Shaping a minibinder against a CoA-binding domain

An arginine on a loop, flanked by an aspartate and a proline, was the most distinctive residue of the binding site on the target, a CoA-binding domain protein from Synergistota. Elsewhere the site offered a proline-glycine loop and a helix bearing two adjacent methionines.

The target sequence, possibly one domain of a larger protein, was: MNMEEIIESYVCRPCKVAVIGASQKQDRPVFGVMEYLKGQNFDLYPVNPSIAGEEVLGFLCYSSLSEVPENVDVVCLFVSPRHQEPILEEIRKLPYKPVVWMQPGAENDEAERKLTEEGYTVVKGACIMMTHQVYCAGD

The starting design was a 65-residue minibinder: QKITKKEFKEIFPLAKKAQATIDELRRIKREGKATPATEKEFKETLAAFVEMMNLLIPYEAEHLN

Here is the predicted structure of the unmutated complex.
């Protein structure tokens, strides 16, 4: 799947997004991204063990991706590569293959290479919110 | 390009302000009230916002998550 197809299917069309490294703090960039996507009618599934059971922008936060009770279309990584090993293993254990979206600062070239060989669609080097604002916002 | 903690604290409020401006200019356009001046402001503000977020998000990933 090329980037144009990814944008049309998963960014310009609201979908289900797991947010890995979600935060309740309004002074965190991830909060602003979640707030934007909520305003664009995305269904968000925040994942952060530190705040599991609490809400972020009205969405229940889960302790892990495996506890999310629905299939998600996109797993969006806000955590740096050095913290990604557990989430990458969870992704591989899912009975389906979501898009793996590595936000700026979360790019992991080794993981991208391996996941691509395993049949995953991987995005790196782009912010999902900025991608929506540039390509999808009707401007 | 990497930024310092001081730069993060300086840039973040500017990015929030830029997003609020973008949201307002989109509302103006949806209401049919856009002018050449508001469209120019939108394009410039969006470009600045993208630049700022490309600095802020990596800082968060490295230092705050």

All structures were predicted, and the effect of each substitution was computed from them, not measured. Each mutant was made from the best design so far, the incumbent, and replaced it only if predicted to bind better.

In the starting model, the binder's first helix set Phe8 and Phe12 against target Pro29, while its Gln19 and Arg26 hydrogen-bonded to target Gln133. The second helix ran from target Met129 and Met130 past Pro104 and Gly105 toward Arg28 and Arg82.

The first mutant changed binder asparagine 54 to leucine, at a second-helix position that only grazed target Pro104. The substitution was predicted to be detrimental. Leucine rested against target Pro104 and Met130, and binder Leu46 reached target Gln133, but binder Arg26 lost a hydrogen bond to that glutamine. The added nonpolar contact may not have repaid the polar loss.

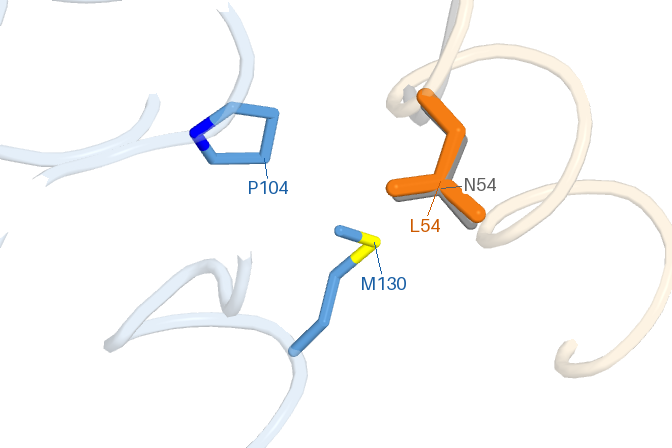
Binder asparagine 54 to leucine, with the old side chain in gray, the new one in orange, and target Pro104 and Met130 in blue. These views use one predicted model apiece and draw its polar contacts as dashes; the discussion ignores those that don't recur across predictions.

Phenylalanine 42 to histidine altered a residue of the binder's second helix that had no consistent contact with the target. Predicted binding was indistinguishable from the incumbent's. Histidine found no lasting partner either, which probably explained the tolerance, although binder Asn65 lost contact with target Val79.

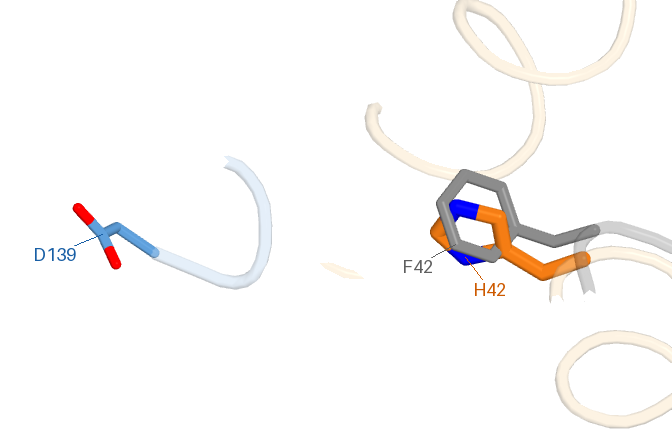
Binder phenylalanine 42 to histidine, shown with target Asp139.

Alanine 61 to valine enlarged a side chain on the binder's second helix that lay against target Gly105. This mutant was flagged as probably tighter than the incumbent in the prediction. Valine kept Gly105 and also reached target Phe78, Val79, Ser80 and Ala106, while binder Asn65 slipped off Val79. Its branched side chain apparently filled space between two target loops that a methyl group had left empty. Val61 was carried forward in the new incumbent.

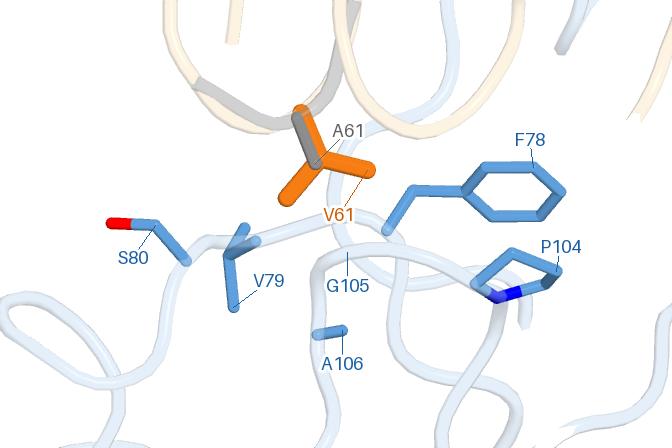
Binder alanine 61 to valine, among target Phe78, Val79, Ser80, Pro104, Gly105 and Ala106.

Leucine 64 to alanine shortened a residue near the end of the binder's second helix that leaned on target Arg28 and hydrogen-bonded to it through the backbone. The mutant was predicted to be a much weaker binder than the incumbent. Alanine scarcely reached Arg28 and the bond disappeared, although binder Arg26 gained one to target Tyr36. Arginine has a long hydrocarbon stem, which leucine could probably cover and alanine could not.

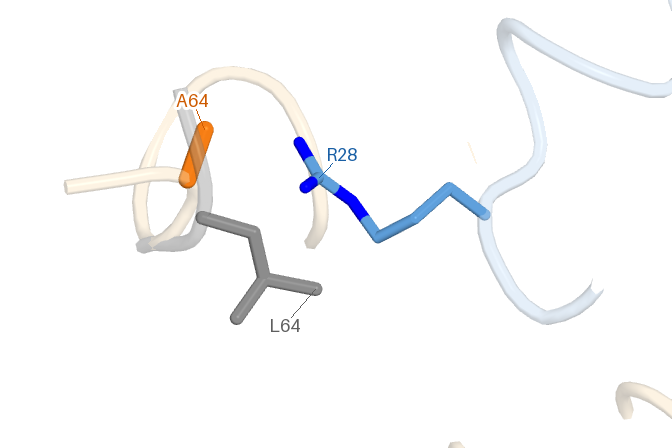
Binder leucine 64 to alanine, beside target Arg28.

Glutamate 60 to tryptophan replaced a second-helix binder residue that touched target Arg28, Pro29 and Val30, forming a salt bridge with the arginine and a hydrogen bond to the valine's backbone. Predicted binding was severely impaired. The binder could no longer be placed reliably on the target. A bulky, neutral indole presumably could not reproduce either polar interaction of the carboxylate.

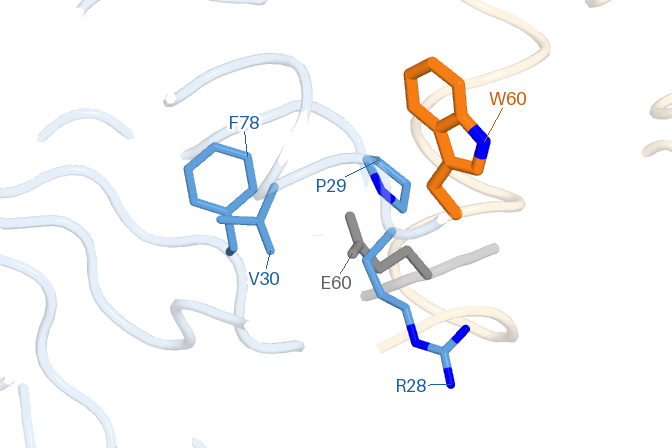
Binder glutamate 60 to tryptophan, with target Arg28, Pro29, Val30 and Phe78.

Asparagine 65 to tyrosine changed the binder's terminal loop residue, then in light contact with target Gly21, Arg28, Phe78 and His83. So edited, the binder was expected to bind less strongly. Tyrosine retained only a faint contact with His83, suggesting that its ring fitted poorly where a small amide could approach several neighbors.

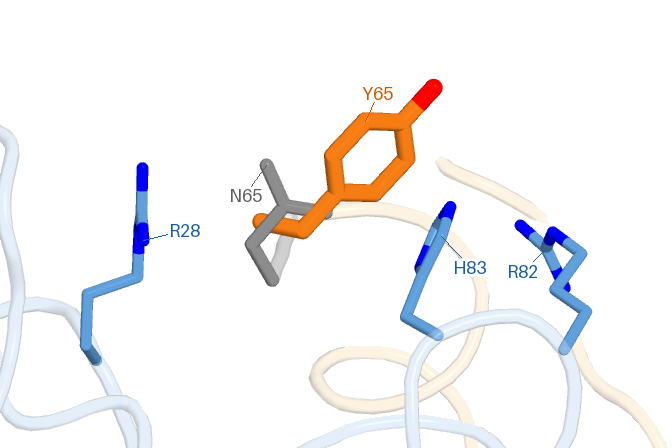
Binder asparagine 65 to tyrosine, with target Arg28, Arg82 and His83.

Leucine 64 to asparagine put a polar group in place of the binder leucine that lay along target Arg28. The computed effect was detrimental. Asparagine still touched Arg28 but lost the backbone hydrogen bond, while binder Asn65 gained contacts with target Phe78 and Val79 and a backbone hydrogen bond to His83. The penalty was smaller than with alanine, consistent with a position that rewarded both reach and nonpolar character.

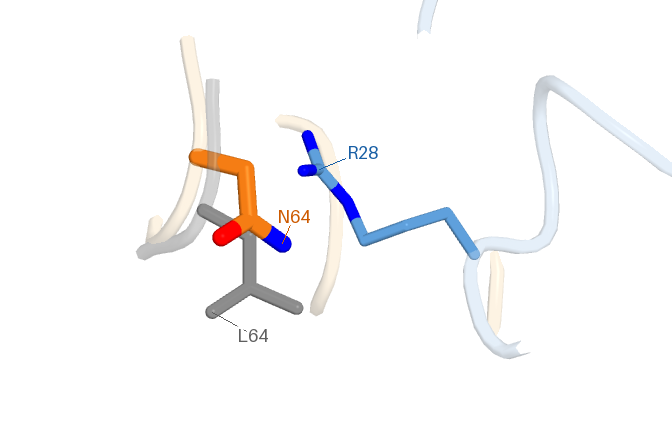
Binder leucine 64 to asparagine, beside target Arg28.

Leucine 46 to methionine varied a second-helix binder residue resting on target Gln133 and Val134. Set against the incumbent, the mutant was indistinguishable in modelled binding. Methionine kept Gln133 and gave up Val134, so a nonpolar chain of similar size seemed sufficient. Leucine was retained.

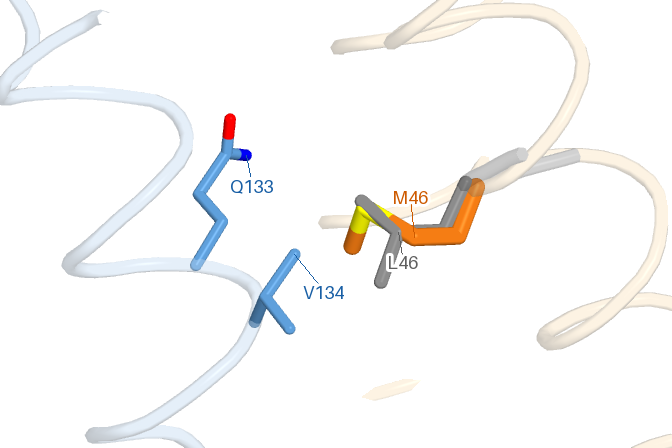
Binder leucine 46 to methionine, with target Gln133 and Val134.

Phenylalanine 12 to aspartate replaced a ring on the binder's first helix that lay across target Asp27, Arg28 and Pro29. The prediction flagged this mutant as probably far looser than the incumbent. No dependable binding arrangement emerged. Aspartate removed a broad nonpolar surface, and its charge may also have been repelled by target Asp27, despite the neighboring arginine.

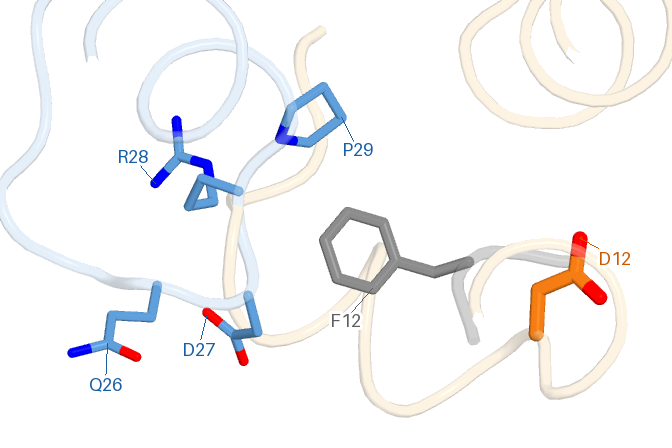
Binder phenylalanine 12 to aspartate, overlaid on the earlier design's pose, with target Gln26, Asp27, Arg28 and Pro29.

Leucine 56 to phenylalanine enlarged a second-helix binder residue that just brushed target Pro29. The mutant was computed to be a much weaker binder. Its placement on the target became uncertain, which the leucine's slight contact did not explain. The ring may have crowded the interface or disturbed the fit between the binder's own helices.

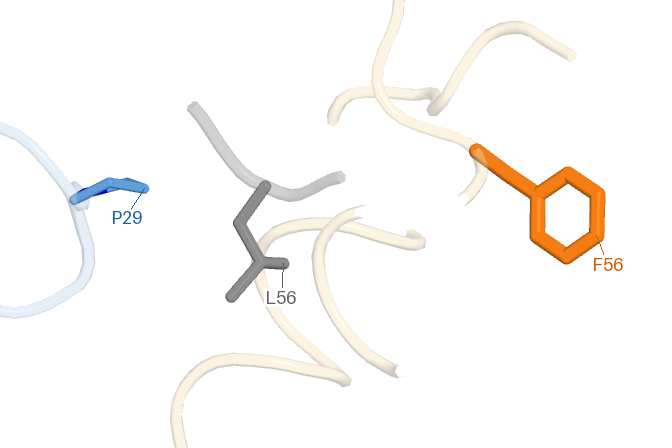
Binder leucine 56 to phenylalanine, overlaid on the earlier design's pose, with target Pro29.

Isoleucine 57 to glutamate introduced a charge where the binder's second helix met target Phe78, Pro104 and Cys127. Modelled binding was greatly impaired. The binder shifted, leaving glutamate only grazing target Pro29. Binder Val61 lost target Phe78 and binder Glu62 lost its salt bridge to target Arg82, although binder Phe49 gained target Met130. Burying a carboxylate in this nonpolar patch was probably too costly.

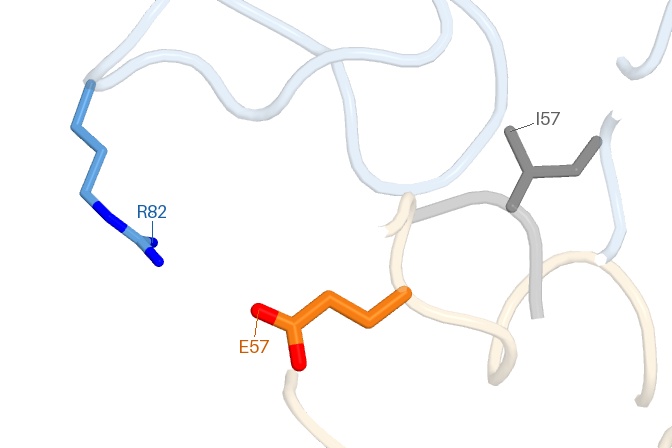
Binder isoleucine 57 to glutamate, with the old binder overlaid on the new pose and target Arg82 shown.

Methionine 53 to leucine exchanged the second-helix binder residue that sat against target Met129 and Met130. With this substitution the binder was expected to bind about as strongly as before. Leucine touched both methionines, suggesting that they needed nonpolar bulk more than a particular shape. The incumbent kept Met53.

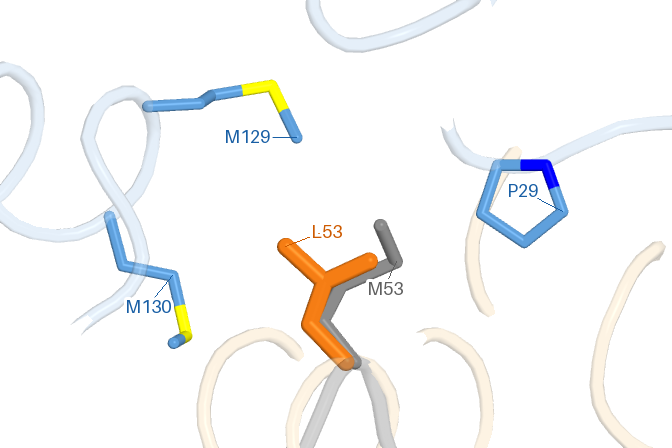
Binder methionine 53 to leucine, with target Pro29, Met129 and Met130.

Arginine 26 to asparagine shortened a first-helix binder residue that touched target Gln133 and Ala137 and hydrogen-bonded to the Gln133 backbone. The substitution was predicted to be strongly detrimental. Asparagine held no persistent contact, the binder moved, and binder Gln19 also lost its hydrogen bond to Gln133. Arginine's length apparently helped to secure this end of the interface.

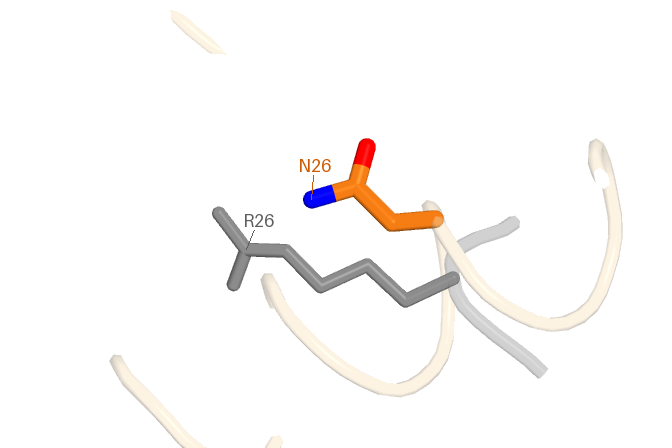
Binder arginine 26 to asparagine, with the old binder overlaid on the new pose and no target residue near enough to draw.

Leucine 46 to valine shortened the binder side chain that met target Gln133 and Val134. Predicted binding was inferior to the incumbent's. Valine only skimmed Val134, and binder Pro58 lost contact with target Gly105. Since methionine had been tolerated, the likely shortcoming was reach, perhaps compounded by valine's lower preference for helices.

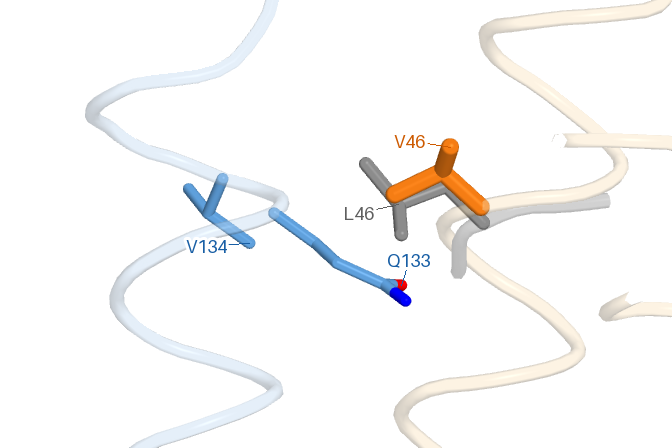
Binder leucine 46 to valine, with target Gln133 and Val134.

Leucine 56 to tyrosine returned to the binder position in glancing contact with target Pro29. The mutant was flagged as probably much looser in the prediction, and its position on the target was unresolved. Tyrosine and phenylalanine had thus fared alike, which pointed to the bulk or shape of the ring more than to the hydroxyl.

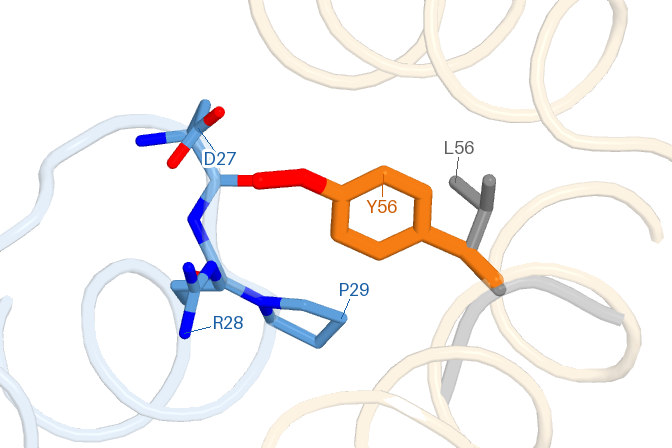
Binder leucine 56 to tyrosine, with target Asp27, Arg28 and Pro29.

Phenylalanine 8 to proline replaced a ring on the binder's first helix that pressed against target Pro29. Compared with the incumbent, the mutant was predicted to be a far weaker binder. The modelled complex was unreliable. Proline removed the aromatic surface and, lacking a backbone amide hydrogen, may also have disrupted the helix; this mutant could not separate the two effects.

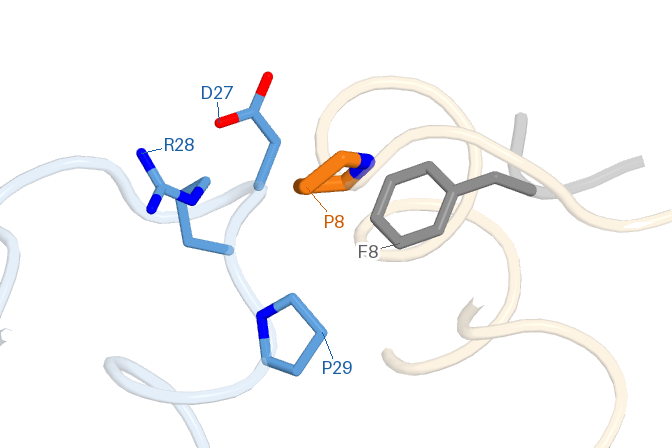
Binder phenylalanine 8 to proline, overlaid on the earlier design's pose, with target Asp27, Arg28 and Pro29.

Glutamate 60 to proline exchanged the binder residue that paired with target Arg28, touched Pro29 and bonded to the Val30 backbone. Computed binding was sharply impaired, and no trustworthy placement was found. Proline may have strained the helix, but the similar result with tryptophan suggested loss of the carboxylate as a shared cause.

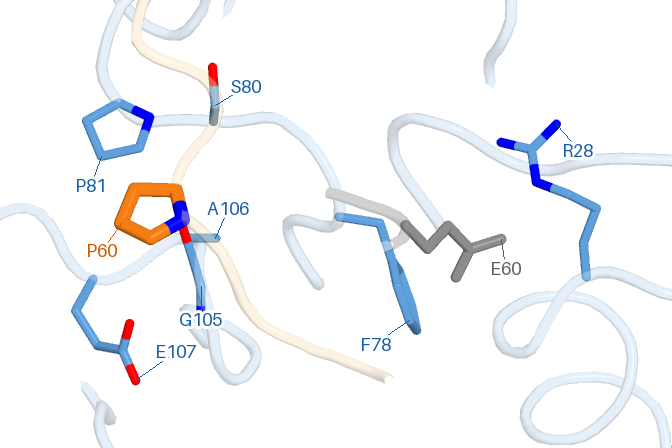
Binder glutamate 60 to proline, overlaid on the earlier design's pose, with target residues including Arg28, Phe78, Ser80 and Gly105.

Proline 58 to glutamate changed a residue within the binder's second helix that rested on target Pro104 and Gly105. So edited, the binder was expected to bind more strongly. Glutamate kept both contacts, and binder Phe49, Asn54 and Leu56 settled against target Met130, Pro104 and Pro29, respectively. In exchange, binder Met53 lost target Met129, binder Glu62 its salt bridge to target Arg82, and binder Leu64 its backbone hydrogen bond to target Arg28. Because the glutamate formed no salt bridge of its own, the gain may have come from relieving the helix of a proline. This mutant became the incumbent.

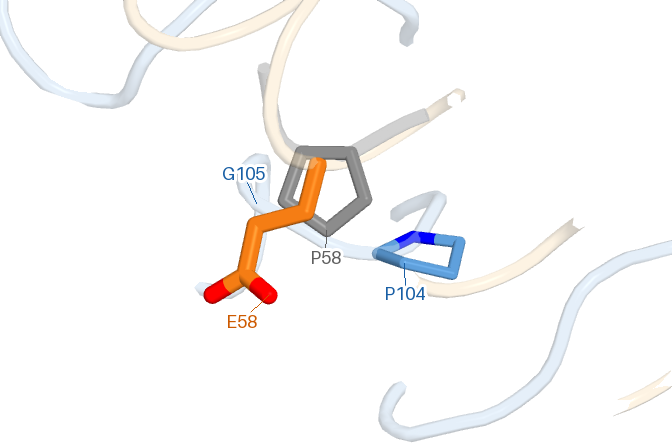
Binder proline 58 to glutamate, with target Pro104 and Gly105.

The best design overall combined alanine 61 to valine with proline 58 to glutamate. It was predicted to bind far better than the starting design, and its interface was modelled with confidence.

Its sequence was: QKITKKEFKEIFPLAKKAQATIDELRRIKREGKATPATEKEFKETLAAFVEMMNLLIEYEVEHLN

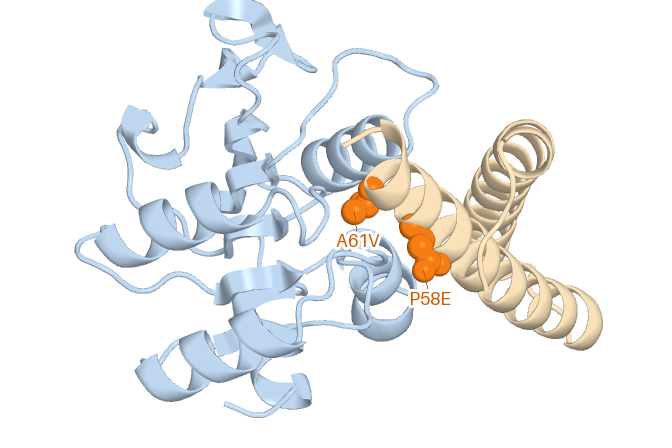
The whole final complex, with the target in pale blue, the binder in pale orange, and the substituted binder side chains Glu58 and Val61 as orange spheres.

Taken together, the predictions favored a binder that surrounded target Arg28 and Pro29. This took phenylalanines at binder positions 8 and 12, a leucine at 64 to lie along the arginine, and a glutamate at 60 to pair with it and bond to the target Val30 backbone. Between the target loops bearing Phe78 and Gly105, they favored branched nonpolar side chains, binder Ile57 and Val61, with glutamate preferred to proline at 58. Along the target helix from Met129 to Val134, they favored a long hydrogen-bond donor, binder Arg26, and accepted either leucine or methionine at 46 and 53. Binder position 42, off the interface, tolerated histidine.

The predictions disfavored acidic residues at binder positions 12 and 57, aromatic rings at 56, 60 and 65, prolines at 8 and 60, smaller side chains at 26, 46 and 64, and leucine at 54. Added bulk was favored only at 61, where a modest enlargement appeared to fill available space.